The target is the pre-rRNA-processing protein TSR2 homolog from Schistosomatidae: MDLFNLYTKKILDSWTALRLGLNQESGGPNTQQKVGLLYEHLPQVILKSKHEDEISDFLEDYLDDELNIICEDNSHEEVARLIYEGLLLFRNKNTHELQDKIDKLTTGCNLNQCLPQDQTTDADDLTCSESDSGSEEDIDME

The starting design is a 90-residue minibinder: GKKKKKKSKLRFYLAFLNNALNSLKDALKKLRSSSQYNNAATLFSLAEYKARKIIRYPDIDKELRSEYYYFLRQAKKYLAYYEKKEKKAQ

Predicted structure:
């Protein structure tokens, strides 16, 4: 299993909407199989993706159509952004940074604890918190 | 958003379905067919739902519509095969 595959699965593991749907069987009697298909096949399809919005659109559609989950909080966009960041790292062969992100996810860093960073003298540098994968970059916020 | 390309979304979804179908084909070649019935049934259900939605979009690309129908027939073929294999494994 390559690093991008593992990273994507770790991101899906942290996705609260998906986890709740799995636990409540929101997609019916085949919910586990539907989630399993997502985990197994999504990373390979994303490897060929050219745009982040292809990922977010698919996730929204899959959760709605197959799992009866409507992402009113737009979390599918944040998940897609994080996956796409890992894709870019993987394509650029930046395996050290990708591995670091995987390690942080494995040790219990939660995606929902990351806030957009804002500012900084280091040009957004190494804000070096759990938001290293960054949901937004509204640096100009106060 | 409302500006999303319906064609691009459906093409991405079709790629997802094809990747899953290829996994069923590979399992068949490796003689591990009896455990794949639930995956084949799930894949057929996904394809059927999408094909029925696509039929109702009169402005959808004819080629894309045909690809979804072709996939639906393939998924049904493999579902039937894995069902037969599951019976023999019992």
């Amino acid at each position: 299993m390559d690093l991008f595959n593992l990273y994507t699965k770790k991101i899906l593991d942290s996705w609260t909407a998906l986890r709740l749907g799995l636990n409540q069987e929101s997609g019916g009697p085949n919910t586990q199989q539907k989630v399993g298909l997502l985990y197994e096949h999504l990373p390979q399809v994303i490897l060929k993706s050219k745009h982040e919005d292809e990922i977010s659109d698919f996730l929204e559609d899959y959760l709605d159509d197959e799992l009866n989950i409507i992402c009113e909080d737009n979390s599918h966009e944040e998940v897609a952004r994080l996956i796409y960041e890992g894709l870019l790292l993987f394509r650029n062969k930046n395996t050290h940074e990708l591995q670091d992100k995987i390690d942080k996810l494995t040790t219990g860093c939660n995606l929902n604890q990351c806030l957009p960073q804002d500012q900084t003298t280091d040009a957004d540098d190494l804000t070096c918190s759990e938001s290293d994968s960054g949901s937004e970059e509204d640096i100009d916020m106060e | 958003g409302k500006k999303k390309k319906k064609k691009s979304k459906l093409r991405f979804y079709l790629a997802f379905l094809n990747n899953a179908l290829n996994s069923l084909k590979d399992a068949l070649k490796k003689l591990r067919s009896s455990s794949q019935y639930n995956n084949a049934a799930t894949l057929f259900s996904l394809a059927e739902y999408k094909a029925r939605k696509i039929i109702r979009y009169p402005d959808i690309d004819k080629e894309l519509r045909s690809e979804y129908y072709y996939f639906l027939r393939q998924a049904k073929k493999y579902l039937a095969y894995y069902e037969k294999k599951e019976k023999k494994a019992q």

The site is largely helical. Target Leu37, Leu38, Leu42, Val45, Phe58 and Tyr62 form a hydrophobic patch, bordered by His41 and an acidic rim running from Asp53 to Glu66. The binder's first helix lays Phe12, Tyr13 and Phe16 on the patch, while its second brings Lys50 and Lys53 to the rim. All structures and changes in binding described here are predicted, not measured. Mutations always refer to the binder, and each mutant is built on and compared with the incumbent, the best design so far.

## Mutant 1

Binding after p.Phe12Trp + p.Tyr13Phe is predicted to be weaker. The larger ring at position 12 reaches target Ile46, Ser49 and Ile55 but leaves Leu42, as does binder Phe16. Position 13, lacking its hydroxyl, loses a hydrogen bond to target Glu66. Either change could be responsible, and neither is kept.

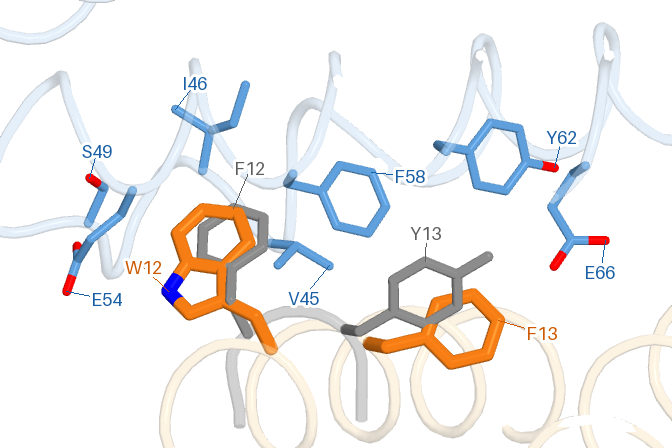
The p.Phe12Trp + p.Tyr13Phe side chains, old in gray and new in orange, with target Val45, Ile46, Phe58 and Glu66 in blue. Only one of the repeated predictions is pictured each time, with dashes for its possible hydrogen bonds; the text goes by what most predictions agree on, which may be fewer bonds.

## Mutant 2

Through p.Lys5Arg + p.Ser8Met, the binder is modified early in its first helix, and its predicted affinity rises. Binder Lys5 has no steady partner, whereas arginine forms salt bridges with target Asp53 and Asp57. Methionine lies against target Glu54, which serine only grazes. Charge pairing and added packing may both contribute. This mutant becomes the incumbent.

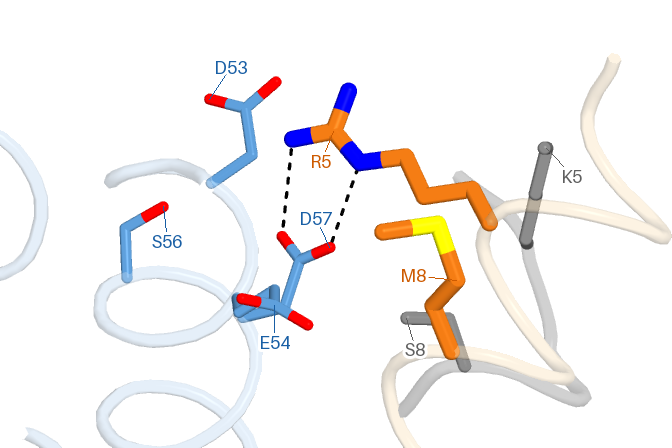
The p.Lys5Arg + p.Ser8Met sites beside target Asp53, Glu54 and Asp57.

## Mutant 3

If the binder undergoes p.Lys4Arg + p.Phe16Ala, its complex is expected to form about as readily. Binder Phe16 spans target Leu37, Leu38, His41, Leu42, Phe58 and Tyr62; alanine retains only His41. The binder adopts a different pose, in which the previously unengaged position 4 pairs with target Asp53 and Glu54, perhaps offsetting the loss. The incumbent stays.

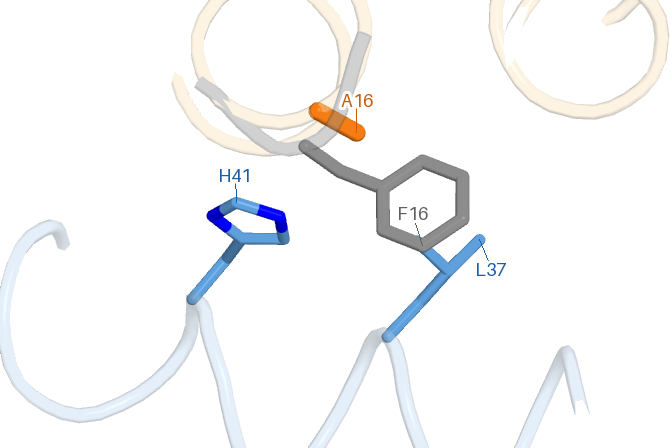
The p.Phe16Ala site near target Leu37 and His41, with the old binder laid onto the new pose.

## Mutant 4

The pair p.Phe16Ala + p.Thr42Ile is predicted to be roughly neutral for binding and is not adopted. In a different pose, binder Ala16 merely brushes target Leu37 and His41. On the second helix, Thr42 rests against target Gln33, Lys34 and Leu37, while isoleucine only skims Asn30 and Gln33. The contacts do not explain why these losses are tolerated.

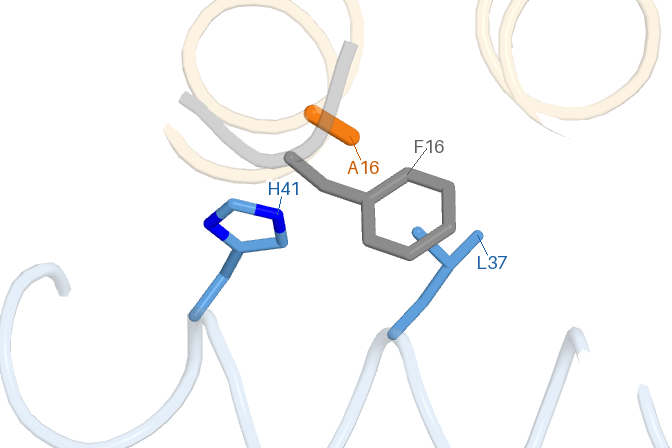
Target Leu37 and His41 beside p.Phe16Ala, with the old binder superposed on the new pose.

## Mutant 5

Binding after p.Ala15Leu + p.Lys53Arg is computed to be weaker. Leucine on the first helix hardly reaches target Val45, just like alanine. Arginine keeps the charge of binder Lys53 but loses its salt bridge to target Asp65, a plausible source of the decline.

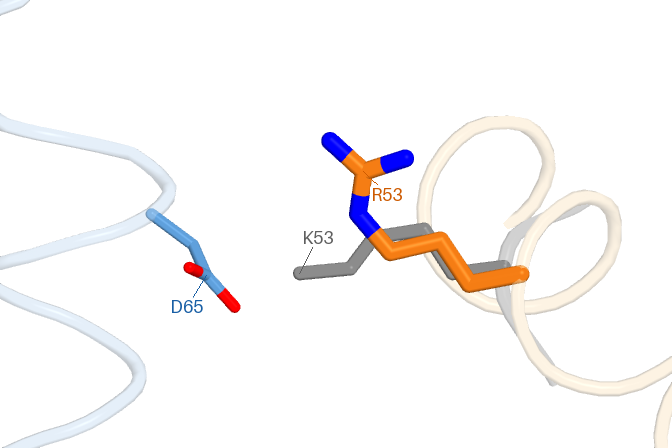
The p.Lys53Arg site with target Asp65.

## Mutant 6

With p.Leu43Asn + p.Tyr57His, predicted affinity falls sharply. In the incumbent, second-helix Leu43 grazes target Leu37, and loop residue Tyr57 has no steady partner. The mutant cannot be placed reliably on the target, so its contacts offer no explanation. Asparagine's poor fit to helices may play a part.

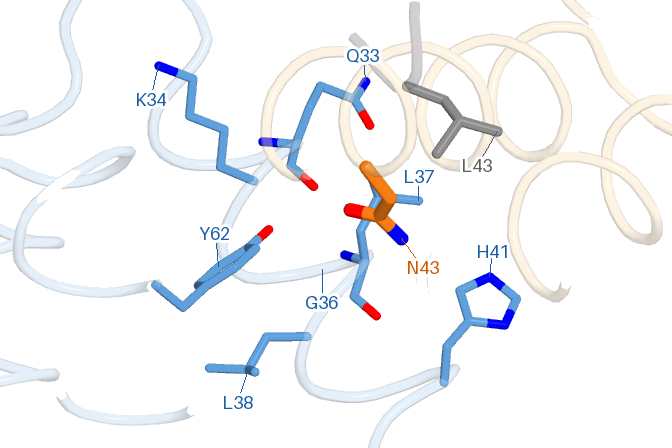
The p.Leu43Asn site near target Gln33, Lys34 and Leu37, with the mutant laid onto the earlier pose.

## Mutant 7

If the binder undergoes p.Leu43Asn + p.Lys53Arg, its complex is expected to form less readily. Asparagine engages target Leu37 more than leucine does, and arginine here preserves the bridge to target Asp65. However, the pose shifts: binder Thr42 leaves target Lys34 and Leu37, and binder Leu46 trades target Tyr62 for Leu37. The second helix may be less well seated.

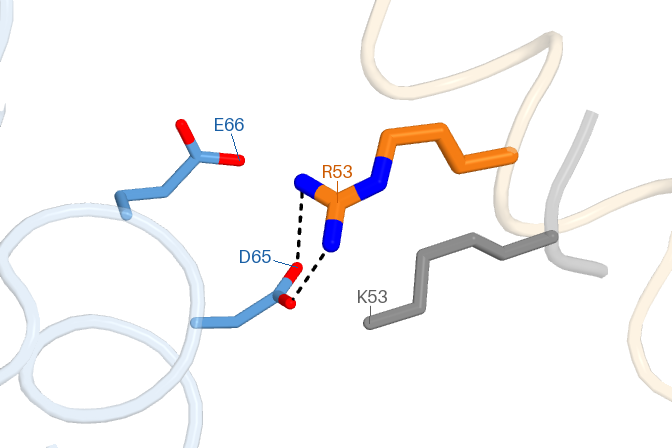
The p.Lys53Arg site near target Asp65 and Glu66, with the old binder laid onto the new pose.

## Mutant 8

The pair p.Arg5Ser + p.Lys9Arg is predicted to be strongly detrimental to binding. Serine gives up the salt bridges to target Asp53 and Asp57 and, in a different pose, hydrogen-bonds to Asp61. First-helix position 9 moves from target Asp57 and Asp61 to Phe58 and Asp65. This suggests that the original pair helps align the helix along the rim.

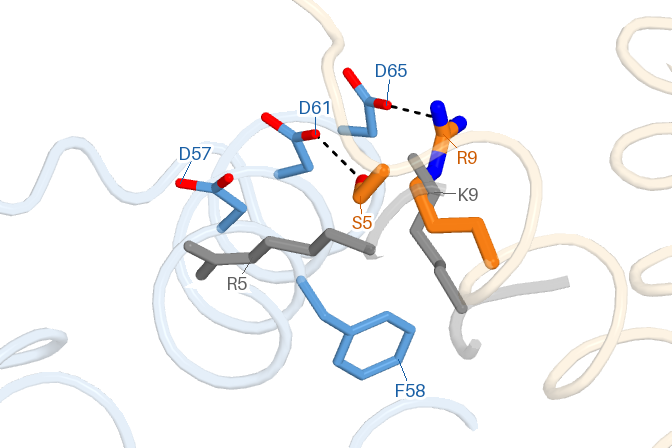
Target Asp57, Phe58, Asp61 and Asp65 around p.Arg5Ser + p.Lys9Arg, with the old binder superposed on the new pose.

## Mutant 9

Binding after p.Lys4Arg + p.Leu46Ile is predicted to be stronger. Neither side chain at position 4 holds a steady contact here. On the second helix, isoleucine keeps leucine's packing against target Tyr62 and Glu66 but drops Lys34. The branched side chain may fit better, although the contacts do not account for the gain. Both mutations pass into the new incumbent.

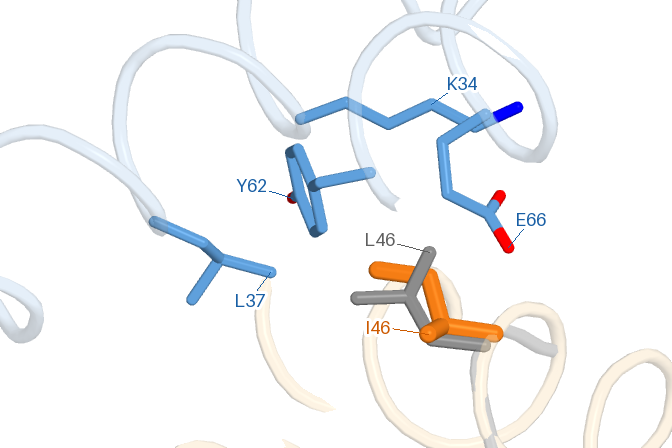
The p.Leu46Ile site among target Lys34, Leu37, Tyr62 and Glu66.

## Mutant 10

When p.Lys9Arg + p.Tyr49Glu modifies the binder, its modelled affinity falls. Arginine extends lysine's pairing with target Asp61 to Asp57 and Glu60. Yet second-helix position 49 loses its packing against target Asp65, binder Lys50 loses target Asp61, and binder Phe12 leaves target Leu42. These losses, with a new carboxylate near the acidic rim, may outweigh the added bridges.

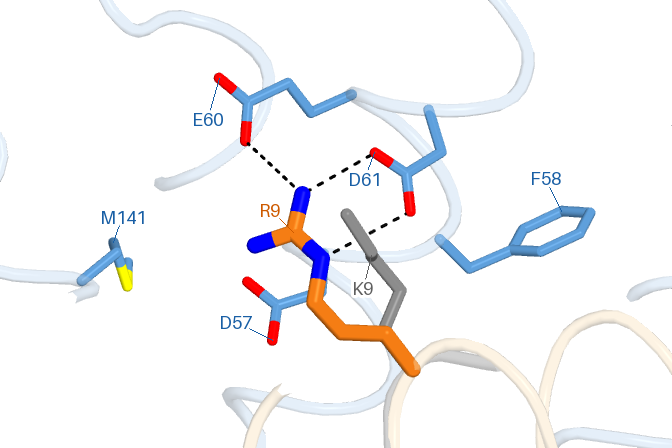
The p.Lys9Arg site with target Asp57, Glu60 and Asp61.

## Mutant 11

If the binder undergoes p.Thr42Ile + p.Ala47Phe, its complex is expected to form far less readily. Phenylalanine brings the unengaged position 47 onto target Leu37, but isoleucine again forfeits threonine's packing. Binder Tyr13 and Ile46 both lose target Tyr62, suggesting that added bulk on the second helix disturbs the seating of both helices.

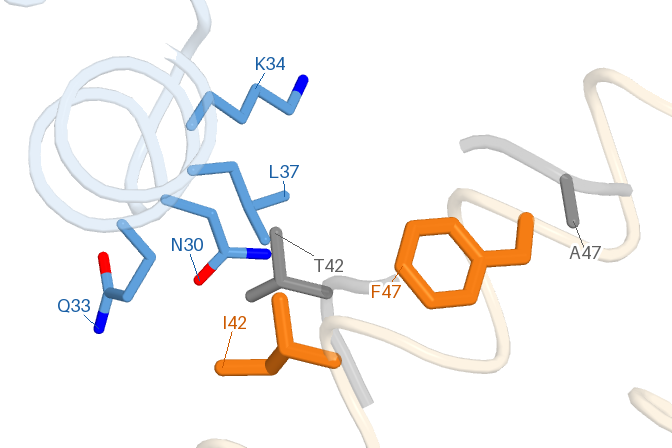
The p.Thr42Ile + p.Ala47Phe sites with target Asn30, Gln33, Lys34 and Leu37.

## Mutant 12

Relative to the incumbent, p.Lys9Arg + p.Ile60Ala is predicted to be highly detrimental. Binder Lys9 pairs with target Asp61, while binder Ile60 lies in a loop without steady target contact. No dependable pose emerges for the mutant, leaving the cause open. Trimming isoleucine might loosen the binder's own fold.

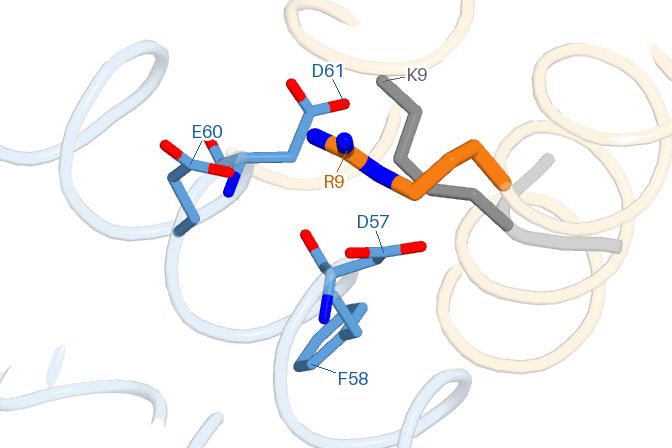
The p.Lys9Arg site near target Asp57, Glu60 and Asp61, with the mutant laid onto the earlier pose.

## Mutant 13

Binding after p.Asn19His + p.Lys50Leu is computed to be much weaker. The hydrogen bond from first-helix position 19 moves from target His41 to Gln44, and binder Ala20 loses touch with that histidine. Leucine rests against target Glu66 but cannot replace lysine's salt bridges to Asp61 and Asp65. Either polar loss could matter.

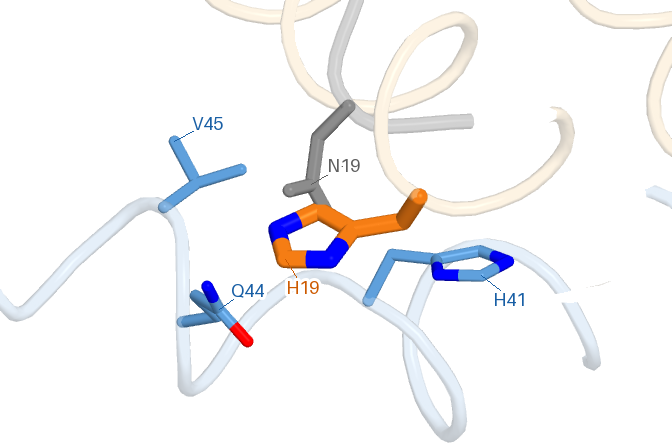
The p.Asn19His site with target His41, Gln44 and Val45.

## Mutant 14

With p.Met8Phe + p.Lys53Arg, predicted affinity drops steeply. Methionine lies at the edge of the site, on target His51 and Glu54, whereas phenylalanine reaches in among Leu42, Val45, Ile46, Ile55 and Phe58. The pose shifts, and binder positions 5, 9 and 53 lose target Asp53, Asp57 and Asp65, respectively. The extra burial apparently fails to repay the losses along the rim.

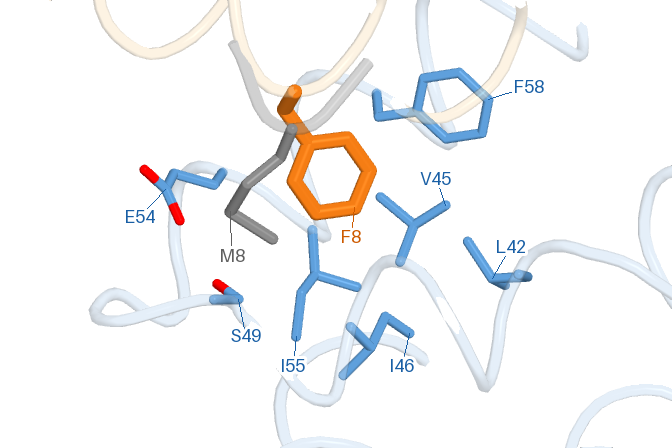
The p.Met8Phe site among target Leu42, Val45, Glu54 and Phe58, with the old binder laid onto the new pose.

## Mutant 15

If the binder undergoes p.Leu43Tyr + p.Lys50Glu, its complex is expected to form much less readily. Tyrosine turns a glancing contact into packing against target Gln33 and Leu37. Glutamate, however, replaces lysine's salt bridges with a negative charge close to target Asp65 and Glu66. Repulsion probably contributes, and in the shifted pose binder Arg5 leaves target Asp53 for Glu60 and Asp61.

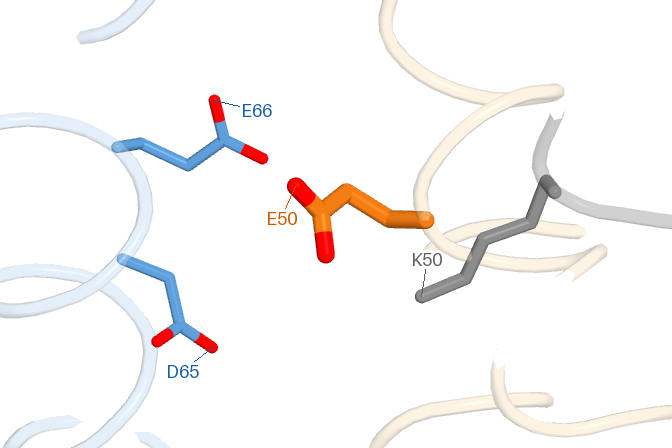
Target Asp65 and Glu66 beside p.Lys50Glu, with the old binder superposed on the new pose.

## Mutant 16

The pair p.Phe16Leu + p.Leu43Trp is predicted to be severely detrimental to binding. In a different pose, position 16 keeps only target Leu37 and His41, while tryptophan spreads the once marginal position 43 over target Asn30, Gln33 and Leu37. Because the binder Ala16 mutants hold roughly level, losing the ring may not suffice as an explanation; tryptophan's bulk could also matter.

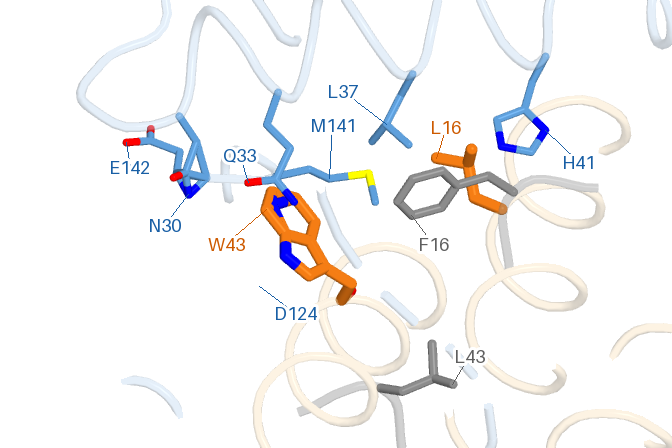
The p.Phe16Leu + p.Leu43Trp sites near target Asn30, Gln33, Leu37 and His41, with the old binder laid onto the new pose.

## The resulting design

The best design is mutant 9, which carries p.Lys4Arg + p.Lys5Arg + p.Ser8Met + p.Leu46Ile. Its interface is modelled with confidence, and its predicted binding is far better than at the start.

Its sequence is: GKKRRKKMKLRFYLAFLNNALNSLKDALKKLRSSSQYNNAATLFSIAEYKARKIIRYPDIDKELRSEYYYFLRQAKKYLAYYEKKEKKAQ

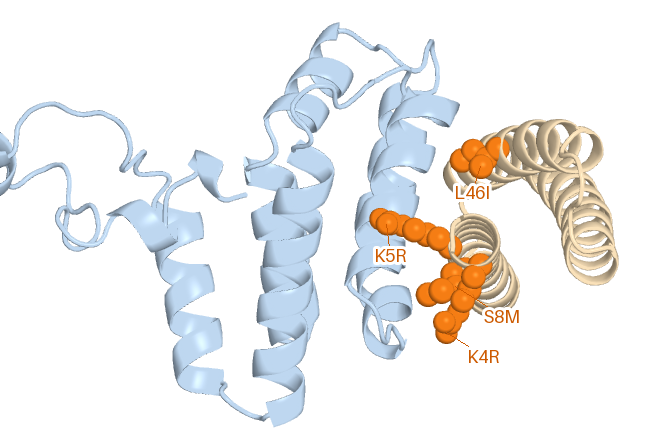
The whole final complex, with the target pale blue, the binder pale orange and side chains that differ from the start as orange spheres.

The predictions favor an aromatic centre flanked by positive charge, although paired mutations leave each residue's share uncertain. Binder Phe12, Tyr13 and Phe16 cover the hydrophobic patch; alanine at 16 is tolerated, but in other poses. Binder Arg5 and Lys9 meet target Asp53, Asp57 and Asp61, and binder Lys50 and Lys53 continue the pairing to target Asp65. Around them, the favored binder has a flexible Met8, an Asn19 that hydrogen-bonds to target His41, a small polar Thr42, and Ile46 and Tyr49 for second-helix packing.

The predictions disfavor combinations that remove positive charge facing the rim, introduce acids at binder positions 49 or 50, or add aromatic bulk at 8, 12, 43 or 47. Even the conservative change to arginine at 9 or 53 appears only in poorer mutants. A new contact seems most useful when it leaves the existing ones in place.